A tyrosine gives this site its character: it sits on a helix, its broad ring flanked by leucines, and it offers a binder both a greasy face and a hydroxyl. The protein is a DinB-like domain-containing protein from an Acidobacteriota bacterium, and the sequence may be one domain of it.

Target sequence: MTEPILERIKNIEEKMVMVAEDFPDDLYALYATYRPKGNEDVRTAAETLLHVAGVNRRMGFNPSTKRQKDALFAAGRVPNSMTIAYVSKQDTVAKVKESFAAVRKAIQDNPDPENPEGWLYVIAHSSEHFGNLVTYYRENGLAPPTSRQ

The tyrosine is Y31. On the same helix, L27 and L30 supply nonpolar surface. The loop that follows, Y34 to G38, is more polar and carries positive charge at R35 and K37. A second stretch, E139 to Q149, closes the other side with N140, L142 and A143.

The binder is a nanobody, numbered here sequentially along the chain rather than by an antibody scheme.

Starting nanobody: QVQLVESGGSLVQPGGSLRLSCAASGRTSGINTMGWFRQAPGKEREFVAAIFFRSDTINYADSAKGRFTLSRDNTKNTVYLQMNSLKPDDTAVYYCAAVRLTPSRGRNEYTIYWGQGTQVTVSS

Predicted complex (target, then binder):
């Protein structure tokens, strides 16, 4: 039964897309490059969004066995998604949307998986990073999208 | 309103340094971010560096990292951009910007104020 998983994917997708679109174009690069305290060990807002997109690309196929994981890497060496560079608002929004659409398609194409571990990881991972983005908003005195209803 | 007065733009040789200043005056309460943008001929205005007052955080565009340093004098409502290792690609009009952002239940409200710009030219 994958319907509850798909619903949770859609819910976190909405939140991440709202963050990716939140600021107007003329201010976007200013906020997209924000990182707490300038700490280079912490991702910027844009790096966080693009990192989520990269993990979605890698785990959205639900590679729940070692053989599946090995085949994914052997067949084309999926790029390290954590290194997707920020280019623009339009590119960031597109990559976030496309990455979640790919996860939704994978679930729809395999509605009775032996083990949905990859999709559960997508949900947990994206939710952790949404929490990080909420903190970025709050430390600058801003309301995140989910608080603005 | 808020007035932003920039200074320090000049002609400089490649590898040289410049220090830009921006002083804010007028109704400066509520400004929570100040920084620099630049615009080269025929290009869009691009972000360079900004300081977020509430978090005391400074962020740089990739093109500025390692070469430019933003600093603030809180007592004078002034920000500085120290530009080192200048390249011809850094040639642009540099604009100071100040942003007032206030949270609201619907949308964050913002107003951006621009200076008139100061010319930086990096040429032999």
């Amino acid at each position: 039964m994958t319907e509850p998983i798909l619903e949770r994917i859609k819910n976190i997708e909405e939140k991440m897309v709202m963050v990716a679109e939140d600021f107007p174009d003329d201010l976007y690069a200013l906020y997209a490059t924000y990182r707490p305290k300038g700490n280079e060990d912490v991702r910027t807002a844009a790096e966080t969004l693009l990192h989520v997109a990269g993990v979605n690309r890698r785990m959205g196929f639900n590679p729940s066995t070692k053989r599946q994981k090995d085949a994914l890497f052997a067949a084309g060496r999926v790029p390290n998604s954590m290194t997707i560079a920020y280019v623009s608002k339009q590119d960031t929004v597109a990559k976030v949307k496309e990455s979640f659409a790919a996860v939704r398609k994978a679930i729809q194409d395999n509605p009775d998986p032996e083990n949905p571990e990859g999709w559960l990881y997508v949900i947990a991972h994206s939710s952790e990073h949404f929490g990080n983005l909420v903190t970025y908003y709050r430390e600058n005195g801003l309301a995140p999208p989910t608080s603005r209803q | 309103q808020v007035q932003l007065v920039e200074s320090g733009g000049s002609l400089v040789q490649p590898g040289g340094s410049l220090r830009l200043s921006c002083a804010a005056s007028g109704r400066t309460s509520g400004i929570n971010t100040m920084g620099w943008f630049r615009q080269a001929p025929g290009k869009e205005r691009e972000f360079v560096a900004a300081i977020f007052f509430r978090s005391d955080t400074i962020n740089y565009a990739d093109s500025a990292k390692g070469r430019f340093t933003l600093s603030r004098d809180n007592t004078k409502n002034t920000v500085y951009l120290q530009m080192n290792s200048l390249k011809p690609d850094d040639t642009a009009v540099y604009y100071c910007a100040a942003v007032r952002l206030t949270p609201s239940r619907g949308r964050n409200e913002y107003t951006i104020y621009w200076g008139q710009g100061t010319q930086v030219t990096v040429s032999s």

In the starting model, F37, F47 and F52 of the nanobody pack on the target's L30. S55, T57 and N59 from CDR2 work the Y34 loop, while L101, N108 and Y110 from CDR3 cover Y31, L142 and the P24–L27 region. Nothing here has been tested at the bench: the structures and the effects on binding all come out of a model.

## N59L with Y110V

For N59L plus Y110V, predicted binding deteriorates sharply versus the parent sequence. In the parent, N59 (CDR2) packs on the target's Y34 and its side chain hydrogen-bonds to the backbone of R35, while Y110 (CDR3) lies against P24 and L27. The model finds no reliable placement for the mutant, so there are no new contacts to read. Leucine cannot make N59's hydrogen bond and valine has no aromatic ring, so either loss may contribute; the pair cannot be separated. The parent sequence stands.

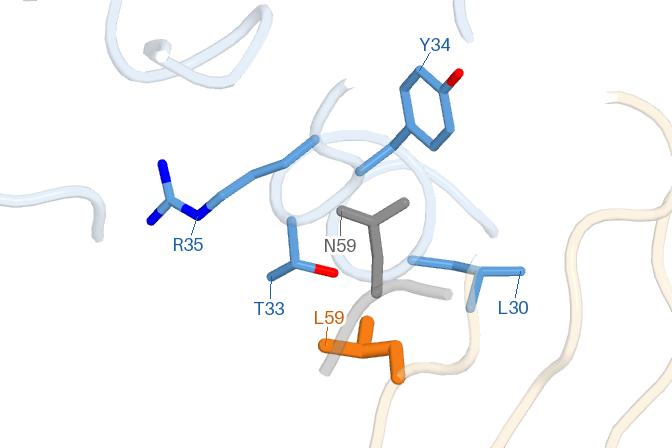
Close-up of N59L, with the old side chain in gray, the new one in orange and target residues L30, T33, Y34 and R35 in blue. These views use one predicted model apiece and draw its polar contacts as dashes; the description keeps to bonds found in a majority of the models.

## T33V with L101V

The consequence of T33V plus L101V is stronger predicted binding, and both swaps enter the parent sequence. T33 (CDR1) packs on the target's L30; V33 packs on L30 and Y31. In CDR3, L101 touches Y31 and L142, and V101 keeps only L142. Around them, N32 gains hydrogen bonds to Y31 and to the backbone of N140, and V99 now packs on Y31, while T57 gives up its bond to the backbone of K37. A plausible reading is that nonpolar valine suits the L30–Y31 surface better than threonine, but the swaps come together and the credit stays shared.

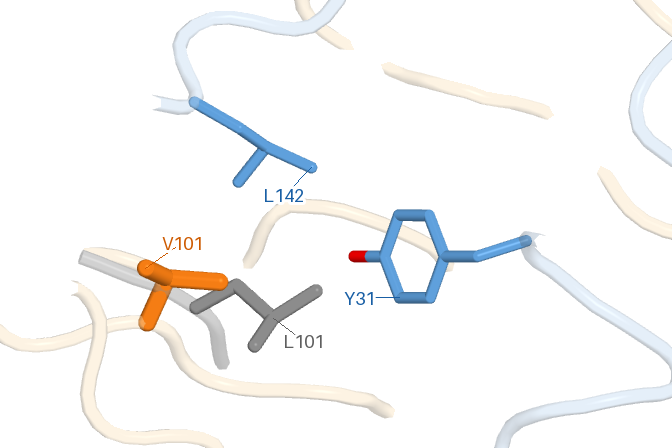
Close-up of L101V, with target residues Y31 and L142.

## N108G

On the matter of N108G, binding is predicted to suffer badly. N108, in CDR3, packs on the target's L142 and hydrogen-bonds through its side chain to the backbone of A143. With glycine there, the model no longer places the nanobody with any confidence. Glycine has no side chain to fill that space or make that bond, which probably accounts for much of the loss, since this is the only change.

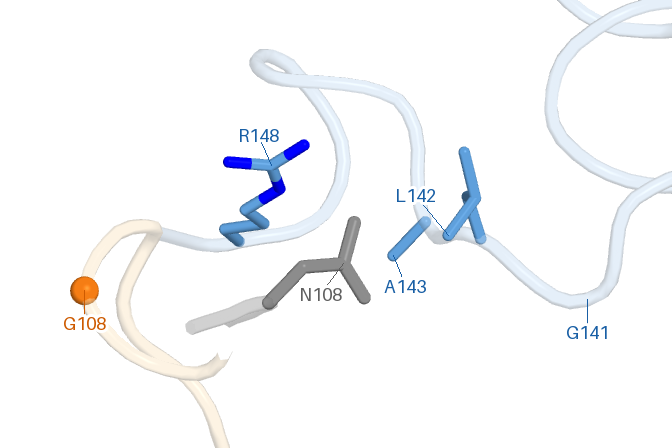
Close-up of N108G, laid onto the earlier design's pose, with target residues G141, L142, A143 and R148.

## I58S with N108R

With I58S and N108R together, predicted binding is far weaker than in the parent sequence. I58 (CDR2) only grazes the target's G38, whereas N108 holds L142 and the backbone of A143. Again the predicted placement is too uncertain to interpret. Arginine is much larger than asparagine and brings positive charge to a stretch that includes the target's R148, which may be unwelcome. I58S could also play a part, so N108R cannot take all the blame.

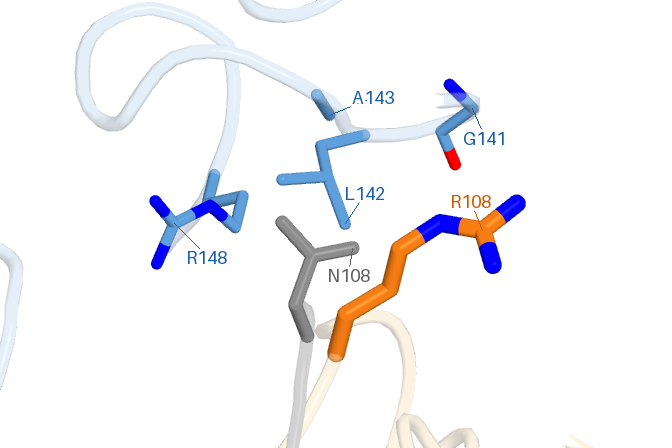
Close-up of N108R, with target residues G141, L142, A143 and R148.

## F52V with S55P

The consequence of F52V plus S55P is severely weakened binding, as modelled. Both residues are in CDR2. F52 spreads over the target's L30, Y31 and Y34; V52 makes only a marginal contact with N140. S55 hydrogen-bonds to Y34 and N140 and packs on E139; P55 has no lasting contact. Nearby, N32 loses its bond to the backbone of N140, and R54 comes away from N140 and G141. The likely cause is the combined loss of a large aromatic surface and a hydrogen-bonding hydroxyl, though the share of each is unknown.

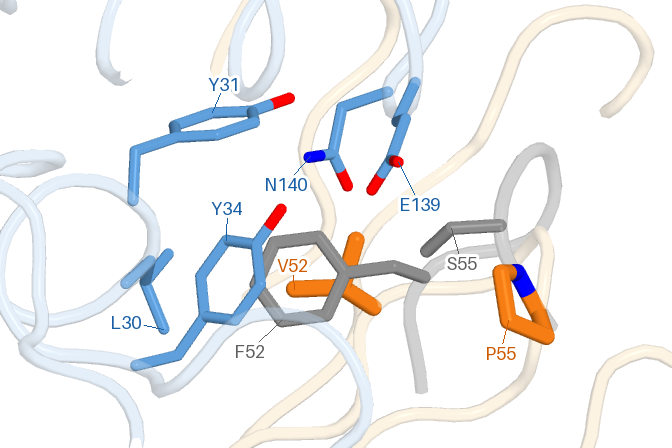
Close-up of F52V and S55P, with target residues L30, Y31, Y34, E139 and N140.

## N59D

On the matter of N59D, binding is predicted to suffer, though less drastically. In the parent sequence, N59 packs on the target's Y34 and R35 and hydrogen-bonds to the backbone of R35. D59 keeps only the Y34 contact. A negative charge beside R35 might look attractive, but no salt bridge appears in the model. The inference is that the neutral amide, with its hydrogen bond, is worth more here than the charge.

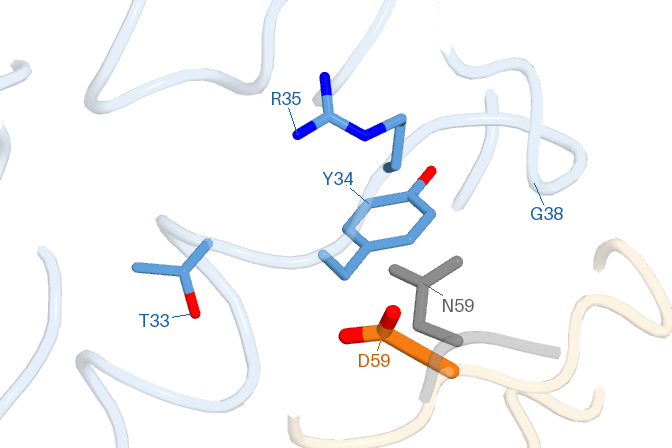
Close-up of N59D, with target residues T33, Y34, R35 and G38.

## A50V with N108Y

For A50V plus N108Y, predicted binding deteriorates markedly versus the parent sequence. Position by position, the contacts look healthy. A50 (CDR2) scarcely meets the target's L30, and V50 packs on it properly. Y108 keeps the hydrogen bond to the backbone of A143 and the contact with L142, and adds A143 and R148. The cost shows up elsewhere: F47 and F52 both leave L30, and R54 leaves G141. The added bulk at one or both positions may be pushing these neighbors out of place.

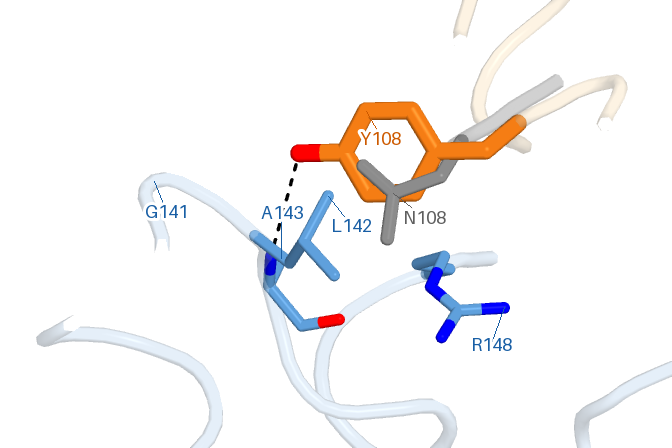
Close-up of N108Y, with target residues G141, L142, A143 and R148.

## I112Y

The consequence of I112Y is weakened predicted binding. I112, late in CDR3, packs on the target's L27. Y112 holds L27 and reaches P24 as well, and F47 picks up T33, but Y110 loses its own contact with L27. The larger ring may simply be competing with Y110 for the same small patch.

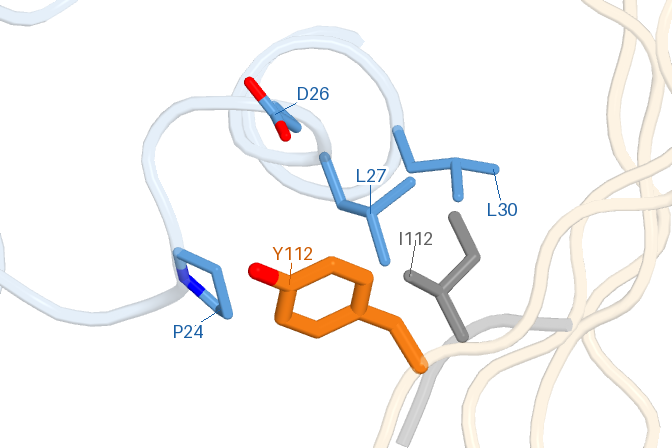
Close-up of I112Y, with target residues P24, D26, L27 and L30.

## V99L with Y110F

On the matter of V99L plus Y110F, binding is predicted to suffer heavily. L99 packs on the target's L27 and Y31 just as V99 does. The shift is at 110: Y110 touches F23, P24, L27 and Y31, while F110 keeps P24, gains L142 and drops the rest. Farther off, N32 loses its hydrogen bond to Y31, S55 loses the one to N140, and N59 trades the backbone of R35 for that of T33. The missing hydroxyl at 110 and the extra bulk at 99 are both possible causes, and this mutant cannot tell them apart.

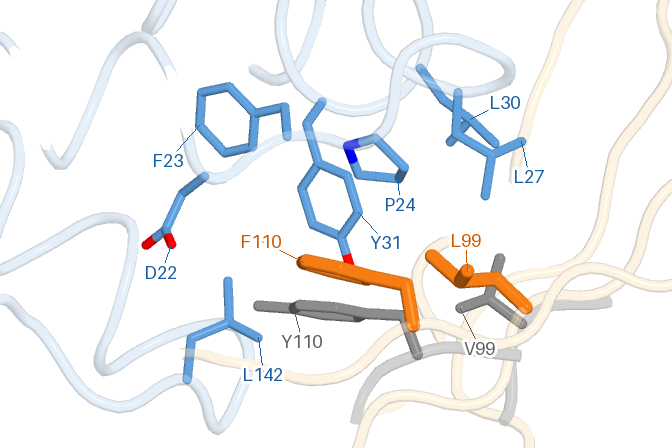
Close-up of Y110F and V99L, with target residues D22, F23, P24, L27, L30, Y31 and L142.

## N32F

With N32F, predicted binding deteriorates versus the parent sequence. N32 (CDR1) hydrogen-bonds to the target's Y31 and to the backbone of N140. F32 packs on L142 instead. V33 also leaves Y31, F52 leaves L30 and S55 loses its bond to Y34, while F47 and N59 gain contacts with T33. Phenylalanine's side chain cannot form hydrogen bonds, and the new nonpolar contact apparently does not make up for them.

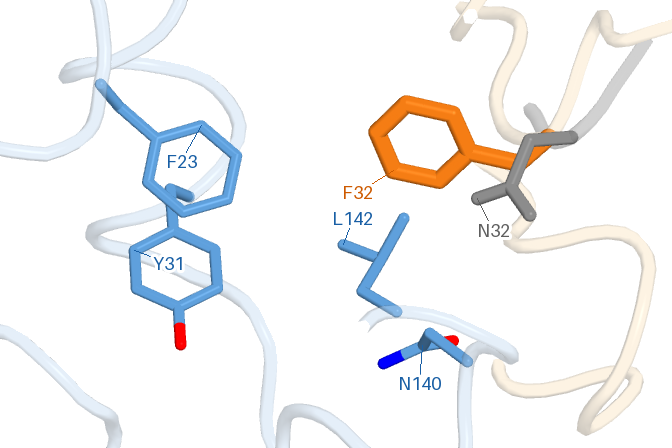
Close-up of N32F, with target residues F23, Y31, N140 and L142.

## N32Y with I58K

The consequence of N32Y plus I58K is weaker binding, according to the model. Y32 loses both of N32's hydrogen bonds and just brushes the target's A29 and L30. K58 grazes G38, much as I58 does. V33 and V99 both lose Y31, S55 loses its bond to Y34, and F47 gains T33. Tyrosine does carry a hydroxyl, but it is far bulkier than asparagine and recovers neither bond, so size may be the problem. I58K remains a possible contributor.

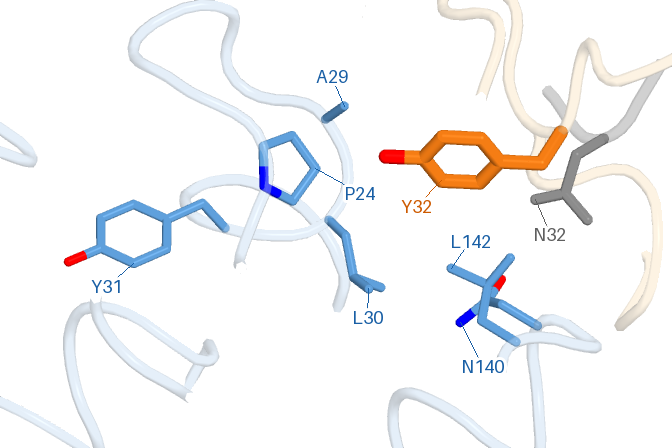
Close-up of N32Y, with target residues P24, A29, L30, Y31, N140 and L142.

## N108V

On the matter of N108V, binding is predicted to suffer severely. The parent's N108 packs on the target's L142 and bonds to the backbone of A143; the mutant has no dependable predicted placement. Valine offers nonpolar surface to L142 but cannot hydrogen-bond through its side chain, which suggests that packing alone is not enough here.

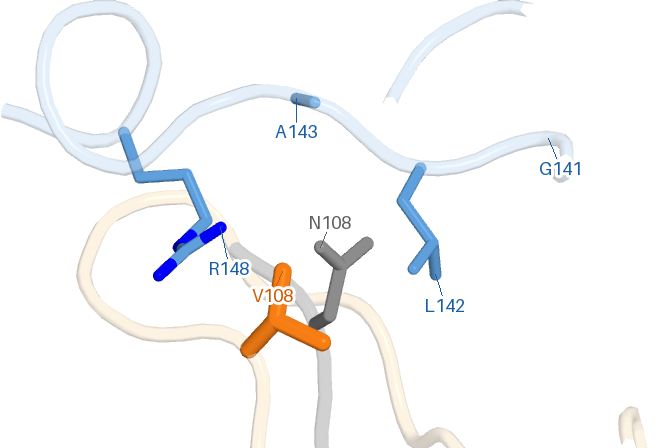
Close-up of N108V, with target residues G141, L142, A143 and R148.

## A50N with V99A

For A50N plus V99A, predicted binding falls far below that of the parent sequence. A50 sits at the edge of the target's L30, and V99 packs on L27 and Y31. The model gives no trustworthy arrangement for the mutant. Alanine is smaller than valine and leaves less to pack on L27 and Y31, which may matter, but N50 also puts a polar group near L30, and the two effects are not separated.

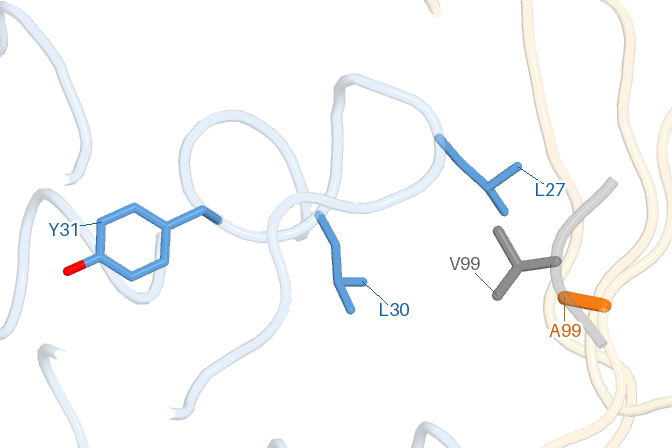
Close-up of V99A, with target residues L27, L30 and Y31.

## P103S

The consequence of P103S is strengthened binding, by prediction, and the swap joins the parent sequence. P103, in CDR3, has no lasting contact with the target; S103 makes only a faint one with G141. Other changes look mildly unfavorable: V33 gives up L30, and R107 now sits near the like-charged R148. The contacts do not explain the gain.

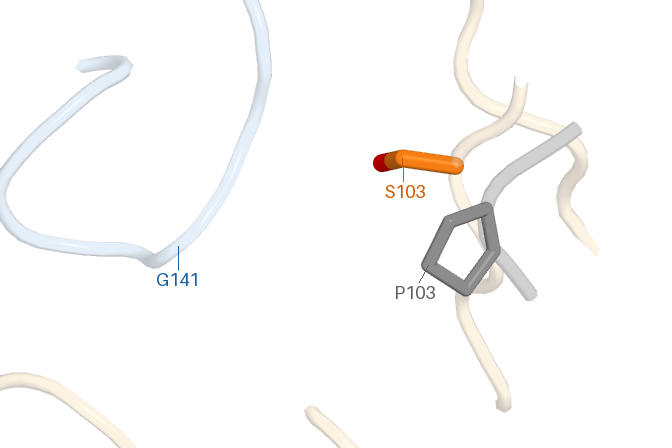
Close-up of P103S, with target residue G141.

## E109K with I112L

With E109K and I112L, predicted binding improves over the parent sequence, and both swaps are kept. Neither E109 nor K109 has a steady contact with the target. I112 packs on L27, and L112 packs on both L27 and D26. T57 also regains its hydrogen bond to the backbone of K37. Leucine is about the size of isoleucine and equally nonpolar, so it plausibly keeps what L27 needs, but the gain belongs to the pair.

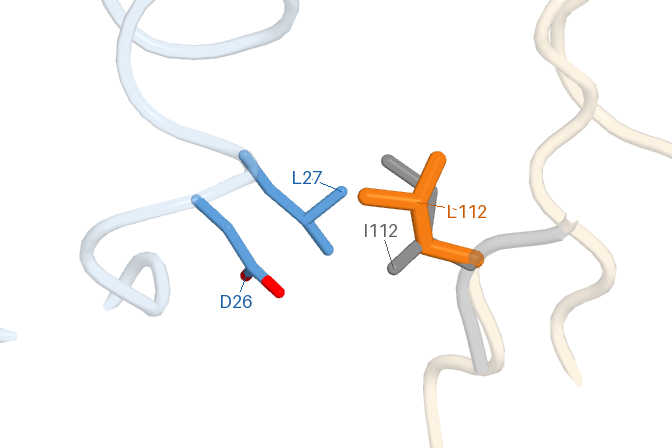
Close-up of I112L, with target residues D26 and L27.

## The best design and what the site wants

The last parent sequence is the overall best, and its predicted binding is far stronger than the starting nanobody's. It carries T33V, L101V, P103S, E109K and I112L.

Final nanobody: QVQLVESGGSLVQPGGSLRLSCAASGRTSGINVMGWFRQAPGKEREFVAAIFFRSDTINYADSAKGRFTLSRDNTKNTVYLQMNSLKPDDTAVYYCAAVRVTSSRGRNKYTLYWGQGTQVTVSS

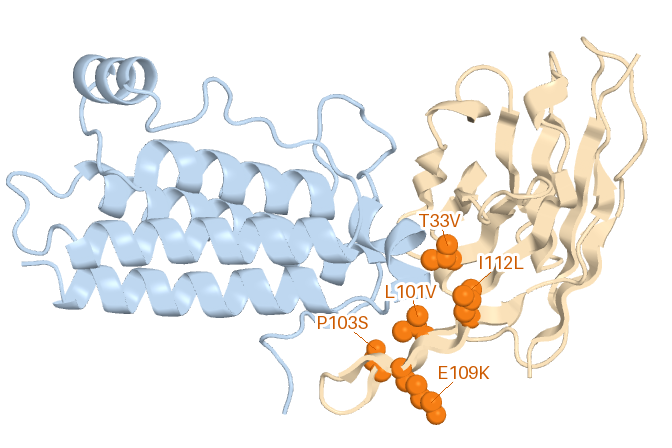
The whole final complex, with the target in pale blue, the nanobody in pale orange and the side chains that differ from the start as orange spheres.

The predictions favor a binder that surrounds Y31 and its leucines with nonpolar side chains and pins the edges with a few exact polar ones. In the final model, F37, F47 and F52 cover the target's L30, with F52 reaching Y31 and Y34; V33 and V99 pack on Y31; and Y110 spans F23 to Y31 and touches L142.

The clearest requirement is asparagine at 108, against L142 and the backbone of A143. Glycine and valine each fail there alone, and arginine and tyrosine fail in company. Asparagine is also favored at 59, where aspartate alone is worse, and at 32, where phenylalanine alone is worse and tyrosine does no better alongside I58K.

Position 112 favors a compact nonpolar side chain: tyrosine hurts, while leucine appears in an improved pair. Serine at 103 helps for reasons the contacts don't show. The evidence is softer for keeping F52, S55, A50, V99 and Y110, because their replacements were only tried in pairs.

What the predictions advise against is giving up the side-chain hydrogen bonds to the backbones of R35, N140 and A143 for grease or charge, and adding bulk where neighbors already share a small patch. A swap that gains contacts at its own position can still lose more around it.